A tryptophan on one helix was the most distinctive residue of the site, with glycines lying along the same helix and a loop nearby. The target was an integron-associated effector binding protein domain-containing protein from candidate-phyla bacteria, possibly just one domain of it, and the binder was an antibody Fv. All structures and effects on binding were computed, not measured.

Target sequence: MKNIISGLFVRTTNENNKASEDLGNLWGEFIQKDLKSEFGENIVSPLVYVVYTNYENDFKKGDYDVYLGFKVKEKTSDFPSIFVEEEKFQIFEFDYNSVEDIAEAWKKIWAMTDLPRKYSFDLEEYDFENKKFKIYISLK

Starting binder: VH: EVKLLESGGGLVQPGGSQKLSCAASGFTFSDYVMSWVRQAPGKGLEWIGEIYPDGNIKNYTPSLKDKFIISRDNAKNTLYLQMSKVRSEDTALYYCARLSWGENSYWGQGTTLTVSS VL: DIVMTQAAFSNPVTLGTSASISCRSSKSLADLGPYAGLYWYLQKPGQSPQLLIYQISNRASGVPDRFSSSGSGTDFTLRISRVEAEDVGVYYCAQRTPISVTFGGGTKLEIK

Structure prediction before any mutation:
Amino acid sequence: MKNIISGLFVRTTNENNKASEDLGNLWGEFIQKDLKSEFGENIVSPLVYVVYTNYENDFKKGDYDVYLGFKVKEKTSDFPSIFVEEEKFQIFEFDYNSVEDIAEAWKKIWAMTDLPRKYSFDLEEYDFENKKFKIYISLK
Amino acid sequence: EVKLLESGGGLVQPGGSQKLSCAASGFTFSDYVMSWVRQAPGKGLEWIGEIYPDGNIKNYTPSLKDKFIISRDNAKNTLYLQMSKVRSEDTALYYCARLSWGENSYWGQGTTLTVSS
Amino acid sequence: DIVMTQAAFSNPVTLGTSASISCRSSKSLADLGPYAGLYWYLQKPGQSPQLLIYQISNRASGVPDRFSSSGSGTDFTLRISRVEAEDVGVYYCAQRTPISVTFGGGTKLEIK
Repeated sequence: MKNIISGLFVRTTNENNKASEDLGNLWGEFIQKDLKSEFGENIVSPLVYVVYTNYENDFKKGDYDVYLGFKVKEKTSDFPSIFVEEEKFQIFEFDYNSVEDIAEAWKKIWAMTDLPRKYSFDLEEYDFENKKFKIYISLK
Repeated sequence: EVKLLESGGGLVQPGGSQKLSCAASGFTFSDYVMSWVRQAPGKGLEWIGEIYPDGNIKNYTPSLKDKFIISRDNAKNTLYLQMSKVRSEDTALYYCARLSWGENSYWGQGTTLTVSS
Repeated sequence: DIVMTQAAFSNPVTLGTSASISCRSSKSLADLGPYAGLYWYLQKPGQSPQLLIYQISNRASGVPDRFSSSGSGTDFTLRISRVEAEDVGVYYCAQRTPISVTFGGGTKLEIK
């Protein structure tokens, strides 16, 4: 099955807390553009994805790309799209109650200094109906 | 070094119109959601609304939606609030704000609108 | 339509002791969609508001560690350990979503 994520895009950095602003704005645009209606039957599932890729370095330093959207059957020309390549992932599962849970989840992952992160693709997968999310970390 | 400077307040008659401005500097204005917040004398904070970076996404407190119009000029780093059909309860200090999703929030000193007959 | 409820006054505190300020939302943050969060602001006398806490429990830039916040669902608490004279002012909670911001009515911190 193809892993194409289509939606919105931003390039950001964790330096100087820029990412928190850029991601907040990205989510704001996502909620209000109603991409579910735009994509229609092209959507594979109701789950929402954030894809982190094209890292200059690691989580502490450098720029990276962010895609926010839906998994789709085929790429559309009107919206940024990313093909998520096959990776070895460590998967972490969390309950979602507020945006704080996302930040806390990443703090736990960043504290795992022995985690052999590849920095090729990292994903967040949201199931808002069941109030859960997963984080997929690519491994060397 | 982030600076927000409101202007355009003053005395307005009931039923009148007024346009407030906010000059922004010290950050890339076009990257940020910008907000207007007001505070009537002796009262709490009331969010009026916000406008997203592309200027096409706007959200308002429902009771103010048809009465106030937020706009922005990214080339001039300026946020605007167009008010119409003002009433005495619109007398307030009007703040321009970048309310931030994260650790930094910036507010101007505000500009006072007084609605008096 | 979201209502954020705060008492207008805190219980008066002695300098150097702790204070707590409560905030209640009419709807759980979990029910307000993605990226909904809770924020705390301080407005000192004669000043513009300043951010203290973002996204429930994170201190804003430059805020001392004697400020902390916790809560979930509909109930949130700001705690100030070792209250200082400069902490006097009105504390607002605010709920923010991608489409709205709602401030509480504010709680004035009183010092004995």

Residues are numbered sequentially along each chain, and binder residues carry the label VH or VL. In the starting model, VH lay along the target helix from Glu21 to Gln32. CDR-L1 of VL reached the target's Trp27, its loop from Tyr96 to Ser98, and Lys131. Each variant was compared with its parent, the best design up to that point.

## Variant 1: VH Y52W and VL D31A

The VH Y52W/VL D31A variant was predicted to bind the target far less strongly than the parent. VH Tyr52, in CDR-H2, had rested against the target's Asn25 and Gly28, while VL Asp31, in CDR-L1, had formed a salt bridge with Lys131. The variant could not be placed reliably on the target. A bulkier ring against the helix or the loss of the charge pair could have been responsible.

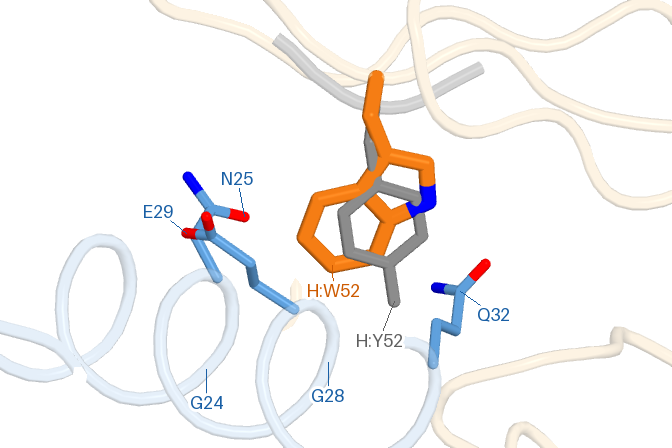
VH Y52W is shown near target Gly24, Asn25, Gly28, Glu29 and Gln32, with the old side chain gray, the new one orange and target residues blue. In every panel, a dashed line is a polar contact in that particular model; the text goes by what most predictions agree on, which may be fewer bonds.

## Variant 2: VL D31Y

With VL D31Y, the modelled binder held the target much less firmly. Again no dependable binding geometry emerged, but this time only VL Asp31 had changed. Tyrosine cannot supply a negative charge to the target's Lys131. Since both variants lacking the aspartate fared badly, the salt bridge probably helped to anchor CDR-L1.

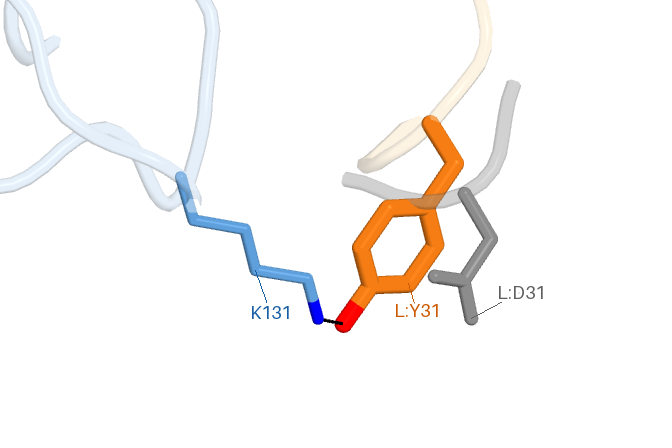
VL D31Y is shown with target Lys131.

## Variant 3: VL A30E

Were VL A30E adopted, the target would be expected to be held more weakly. VL Ala30 had packed against the target's Asn97 and Lys131 and shared a backbone-to-backbone hydrogen bond with Asn97. Glutamate kept only the packing on Asn97. Despite its charge, it formed no salt bridge with Lys131, and its length may have pushed the two backbones out of register.

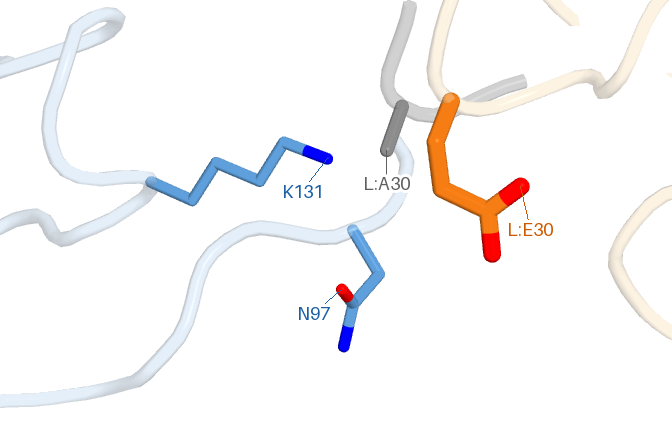
VL A30E is shown with target Asn97 and Lys131.

## Variant 4: VL Y35W/I99N

Predicted binding of the VL Y35W/I99N variant was about as strong as the parent's. VL Tyr35 had packed on the target's Leu23, Gly24, Trp27 and Val99, with a backbone hydrogen bond to Tyr96. Tryptophan preserved all of this and also reached Ile102, as suits a large ring on a hydrophobic patch. In CDR-L3, however, VL Asn99 only grazed the target's Gln32, where isoleucine had packed. The effects may have cancelled, or both may have been small. The parent was kept.

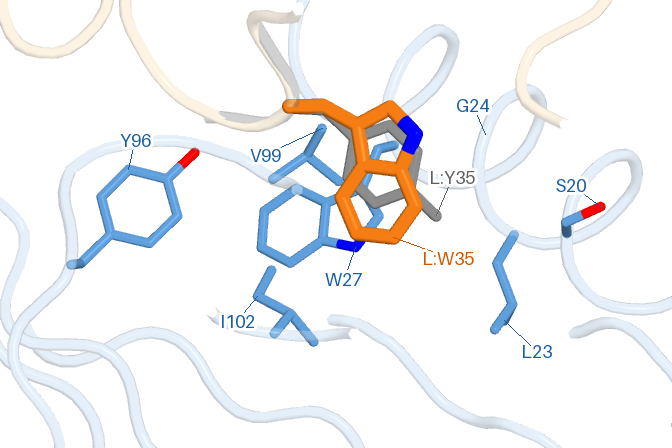
VL Y35W is shown among target Ser20, Leu23, Gly24, Trp27, Tyr96, Val99 and Ile102.

## Variant 5: VH G102D and VL L29V/G33R

With VH G102D/VL L29V/G33R, the binder's computed hold on the target was far looser. The backbone of VH Gly102, in CDR-H3, had hydrogen-bonded to the target's Glu21. VL Leu29 had packed on Ser98, and VL Gly33 had just brushed Tyr96. No trustworthy complex was obtained, so explanations remained tentative. An aspartate could have repelled Glu21, and replacing either glycine could have strained a loop.

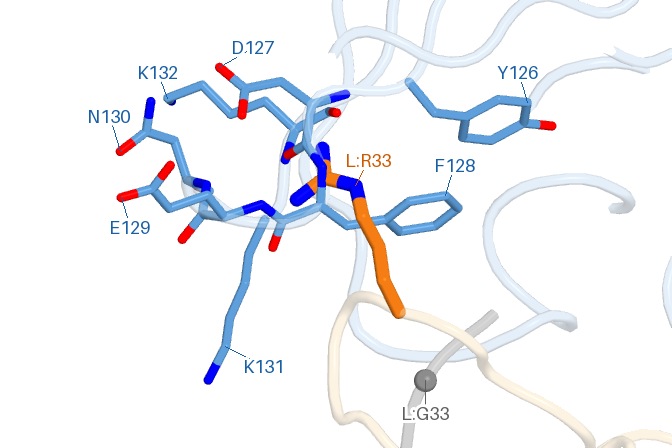
VL G33R, with the variant laid onto the parent's pose, is shown near target Tyr126, Asp127, Phe128, Glu129, Asn130, Lys131 and Lys132.

## Variant 6: VL L29S/A30S

Adopting VL L29S/A30S was predicted to tighten the hold on the target. VL Ser29 still packed on the target's Ser98, as leucine had, and added a hydrogen bond to the backbone of Asn97. VL Ser30 kept the contacts of alanine and added a hydrogen bond to Lys131. Small hydroxyl side chains appeared to suit this polar edge of the site. Some interactions lapsed elsewhere, including the backbone bond from VL Tyr35 to the target's Tyr96. This variant became the parent.

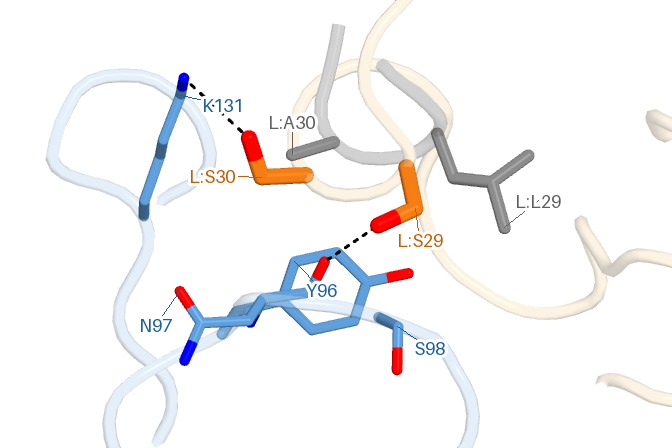
VL L29S/A30S is shown with target Tyr96, Asn97, Ser98 and Lys131.

## Variant 7: VL A36S

The VL A36S variant was computed to bind more strongly than the parent. At this CDR-L1 position, alanine and serine alike made only glancing contact with the target's Val99, so direct contacts did not explain the gain. Elsewhere, the backbone of VL Leu32 acquired a hydrogen bond to the target's Tyr96, while VH Asp54 came close to the like-charged Glu29. Serine may have acted indirectly by adjusting the loop. The substitution was carried forward.

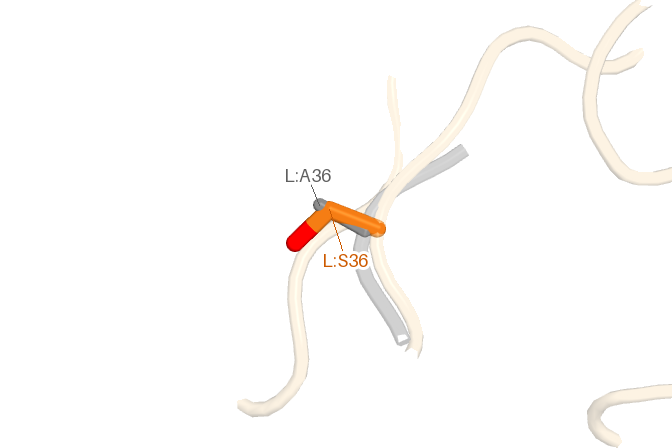
VL A36S is shown with no target residue close enough to be drawn.

## Variant 8: VL G33L/G37M

With VL G33L/G37M, the binder was predicted to hold the target much less firmly. VL Gly33 had by now formed a backbone hydrogen bond to the target's Tyr96, which leucine gave up while packing on Ile31. VL Gly37 had scarcely reached Val99, and methionine found no stable partner on the target. Farther away, VH Asp31 and Tyr32 lost their contacts with the target's Asn25 and Glu21. Added bulk in CDR-L1 may have shifted the whole Fv, though neither substitution was tested alone.

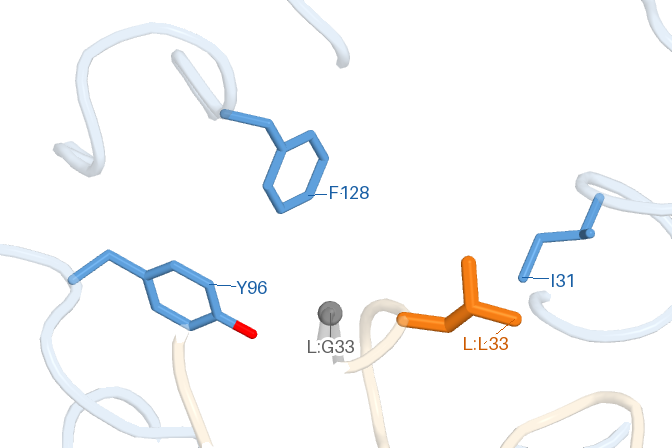
VL G33L is shown with target Ile31, Tyr96 and Phe128.

## Variant 9: VH W101K and VL L32F

Were VH W101K/VL L32F adopted, the modelled hold on the target would be far weaker. VH Trp101 had covered the target's Ser20, Glu21 and Gly24, with hydrogen bonds to Asn25 and, through its backbone, to Glu21. Lysine retained only the Gly24 packing and the Asn25 bond, and did not pair with Glu21. VL Phe32 lost the backbone bond that leucine had made to the target's Tyr96. A flexible chain was probably a poor replacement for a flat ring on this helix, but either substitution could have contributed.

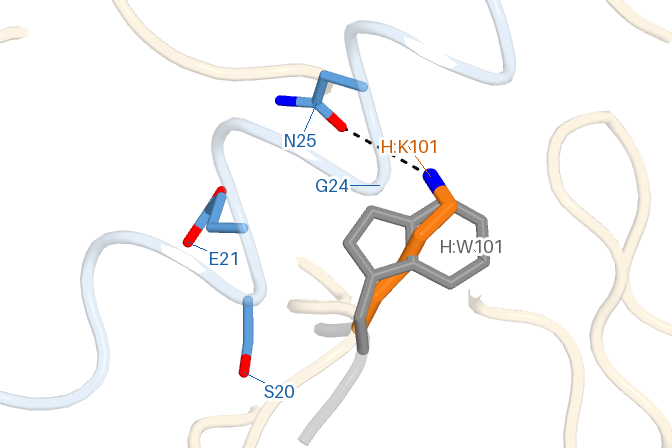
VH W101K is shown with target Ser20, Glu21, Gly24 and Asn25.

## Variant 10: VL S30A

The VL S30A variant was expected to bind about as strongly as the parent. Restoring alanine removed the hydrogen bond to the target's Lys131 but preserved the packing and the backbone bond with Asn97. The hydroxyl therefore seemed dispensable, which pointed to VL Ser29 as the likelier source of the gain in variant 6. The parent kept VL Ser30.

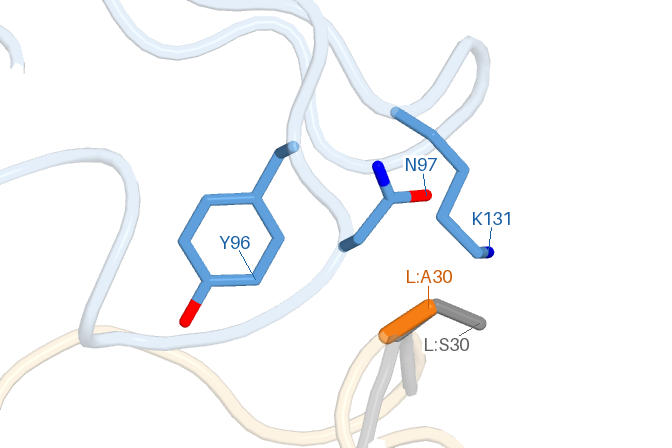
VL S30A is shown with target Tyr96, Asn97 and Lys131.

## Variant 11: VL S30G/S36N

With VL S30G/S36N, the binder gripped the target far less firmly in the prediction. VL Gly30 lost serine's hydrogen bonds and only skimmed the target's Asn97 and Lys131. VL Asn36 did more than serine had, hydrogen-bonding to Tyr96 and pairing backbones with Val99. However, VL Ser29 came away from the target's Ser98, and VL Leu32 lost its bond to Tyr96. Glycine may have loosened the loop, or asparagine may have displaced it.

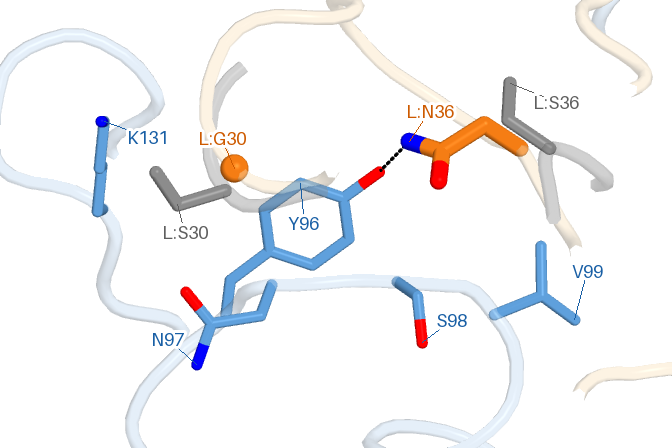
VL S30G/S36N is shown with target Tyr96, Asn97, Ser98, Val99 and Lys131.

## Variant 12: VH I57L/W101F/E103Y

Taking up VH I57L/W101F/E103Y was predicted to secure the target more tightly. VH Leu57 packed on the target's Glu29 and Gln32, just as isoleucine had. VH Phe101 kept the backbone bond to Glu21 and the packing on Glu21 and Gly24. It left Ser20 and lay against Asn25 instead of hydrogen-bonding to it. VH Tyr103 packed on the target's Asn17 in place of glutamate's hydrogen bond.

VH Asp54 also no longer sat close to the target's Glu29. Less negative charge facing an acidic helix may have helped, but no single substitution could be credited. All three passed into the new parent.

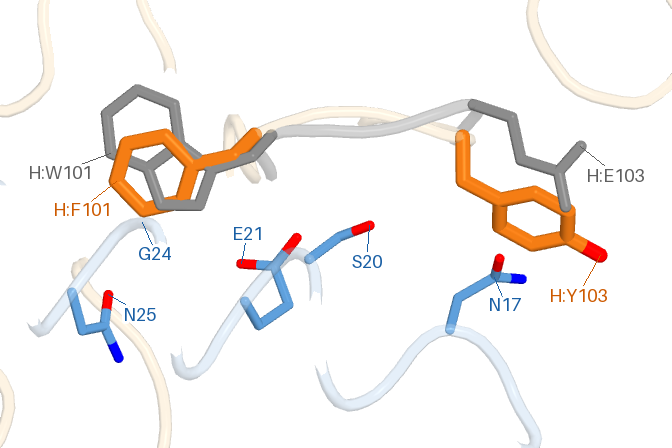
VH W101F/E103Y is shown with target Asn17, Ser20, Glu21, Gly24 and Asn25.

## Variant 13: VH S100R and VL S30D/I99K

Binding of the VH S100R/VL S30D/I99K variant was computed to be much weaker than the parent's. VH Ser100 had lightly touched the target's Glu21, VL Ser30 had paired backbones with Asn97, and VL Ile99 had packed on Gly28, Ile31 and Gln32. The variant's position on the target was too uncertain to assign new contacts. Charged groups are costly to bury, and the acid at VL position 30 recalled variant 3, but the cause was not isolated.

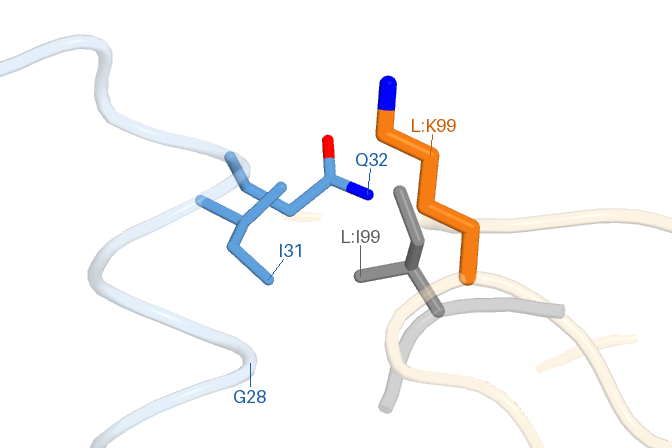
VL I99K is shown near target Gly28, Ile31 and Gln32.

## Variant 14: VH N59V/Y103F and VL Y35M

With VH N59V/Y103F/VL Y35M, the binder was expected to hold the target far less firmly. Valine could not make the hydrogen bond from VH Asn59 to the target's Gln32, and hardly met that residue. VH Phe103 still packed on Asn17, and VL Met35 touched the same residues as tyrosine had: Ser20, Leu23, Gly24 and Trp27. Several other VH contacts with Asn25 and Gln32 disappeared. The lost Gln32 bond was a plausible cause, although methionine may also have filled the patch less well than a ring.

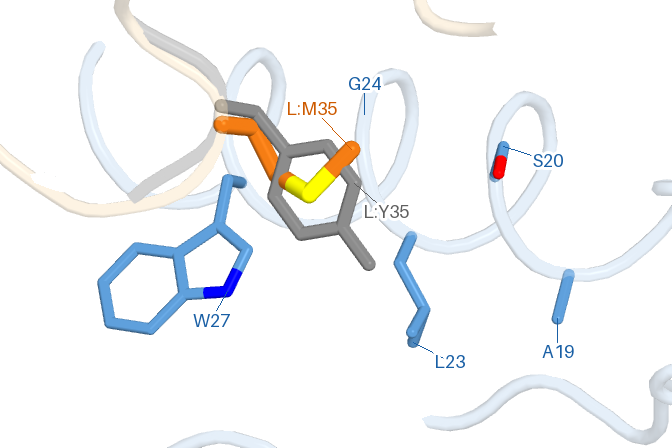
VL Y35M is shown with target Ala19, Ser20, Leu23, Gly24 and Trp27.

## The final design and its site

The best design overall was variant 12, which carried VH I57L/W101F/E103Y and VL L29S/A30S/A36S. It was predicted to bind far more strongly than the starting Fv, and its interface was modelled with confidence.

Final binder: VH: EVKLLESGGGLVQPGGSQKLSCAASGFTFSDYVMSWVRQAPGKGLEWIGEIYPDGNLKNYTPSLKDKFIISRDNAKNTLYLQMSKVRSEDTALYYCARLSFGYNSYWGQGTTLTVSS VL: DIVMTQAAFSNPVTLGTSASISCRSSKSSSDLGPYSGLYWYLQKPGQSPQLLIYQISNRASGVPDRFSSSGSGTDFTLRISRVEAEDVGVYYCAQRTPISVTFGGGTKLEIK

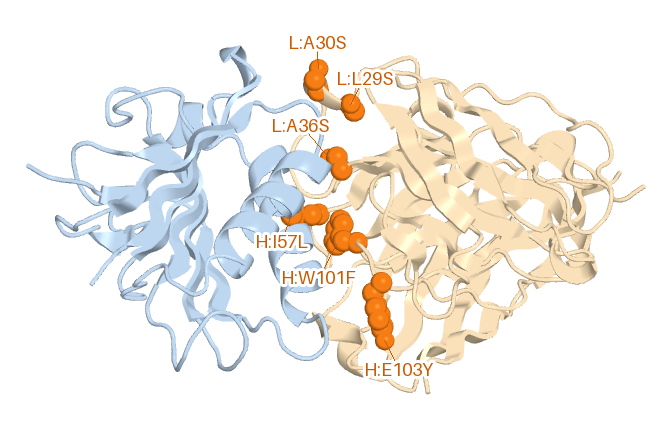
The whole final complex is shown with the target pale blue, the binder pale orange and the side chains that differ from the start as orange spheres.

Along the target's helix, the predictions favored rings and hydrophobic side chains. Aromatics at VH 52, VH 101 and VL 35 covered the surface around Gly24, Gly28 and Trp27, supported by VL Pro34, Pro98 and Ile99. At the ends of this stretch, the best design placed VH Tyr103 against the target's Asn17 and kept the hydrogen bond from VH Asn59 to Gln32.

At the target's loop and Lys131, the predictions favored a compact, polar CDR-L1. This meant serine at VL 29 and 36, serine or alanine at VL 30, and aspartate at VL 31 for the salt bridge, with backbone bonds to Tyr96 and Asn97 intact. They argued against replacing VL Asp31 or placing an acid at VL 30. Less certainly, because these substitutions came in combinations, they also disfavored bulk in place of the loop glycines, glycine at VL 30, loss of VH Asn59, and lysine at VH 101 or VL 99.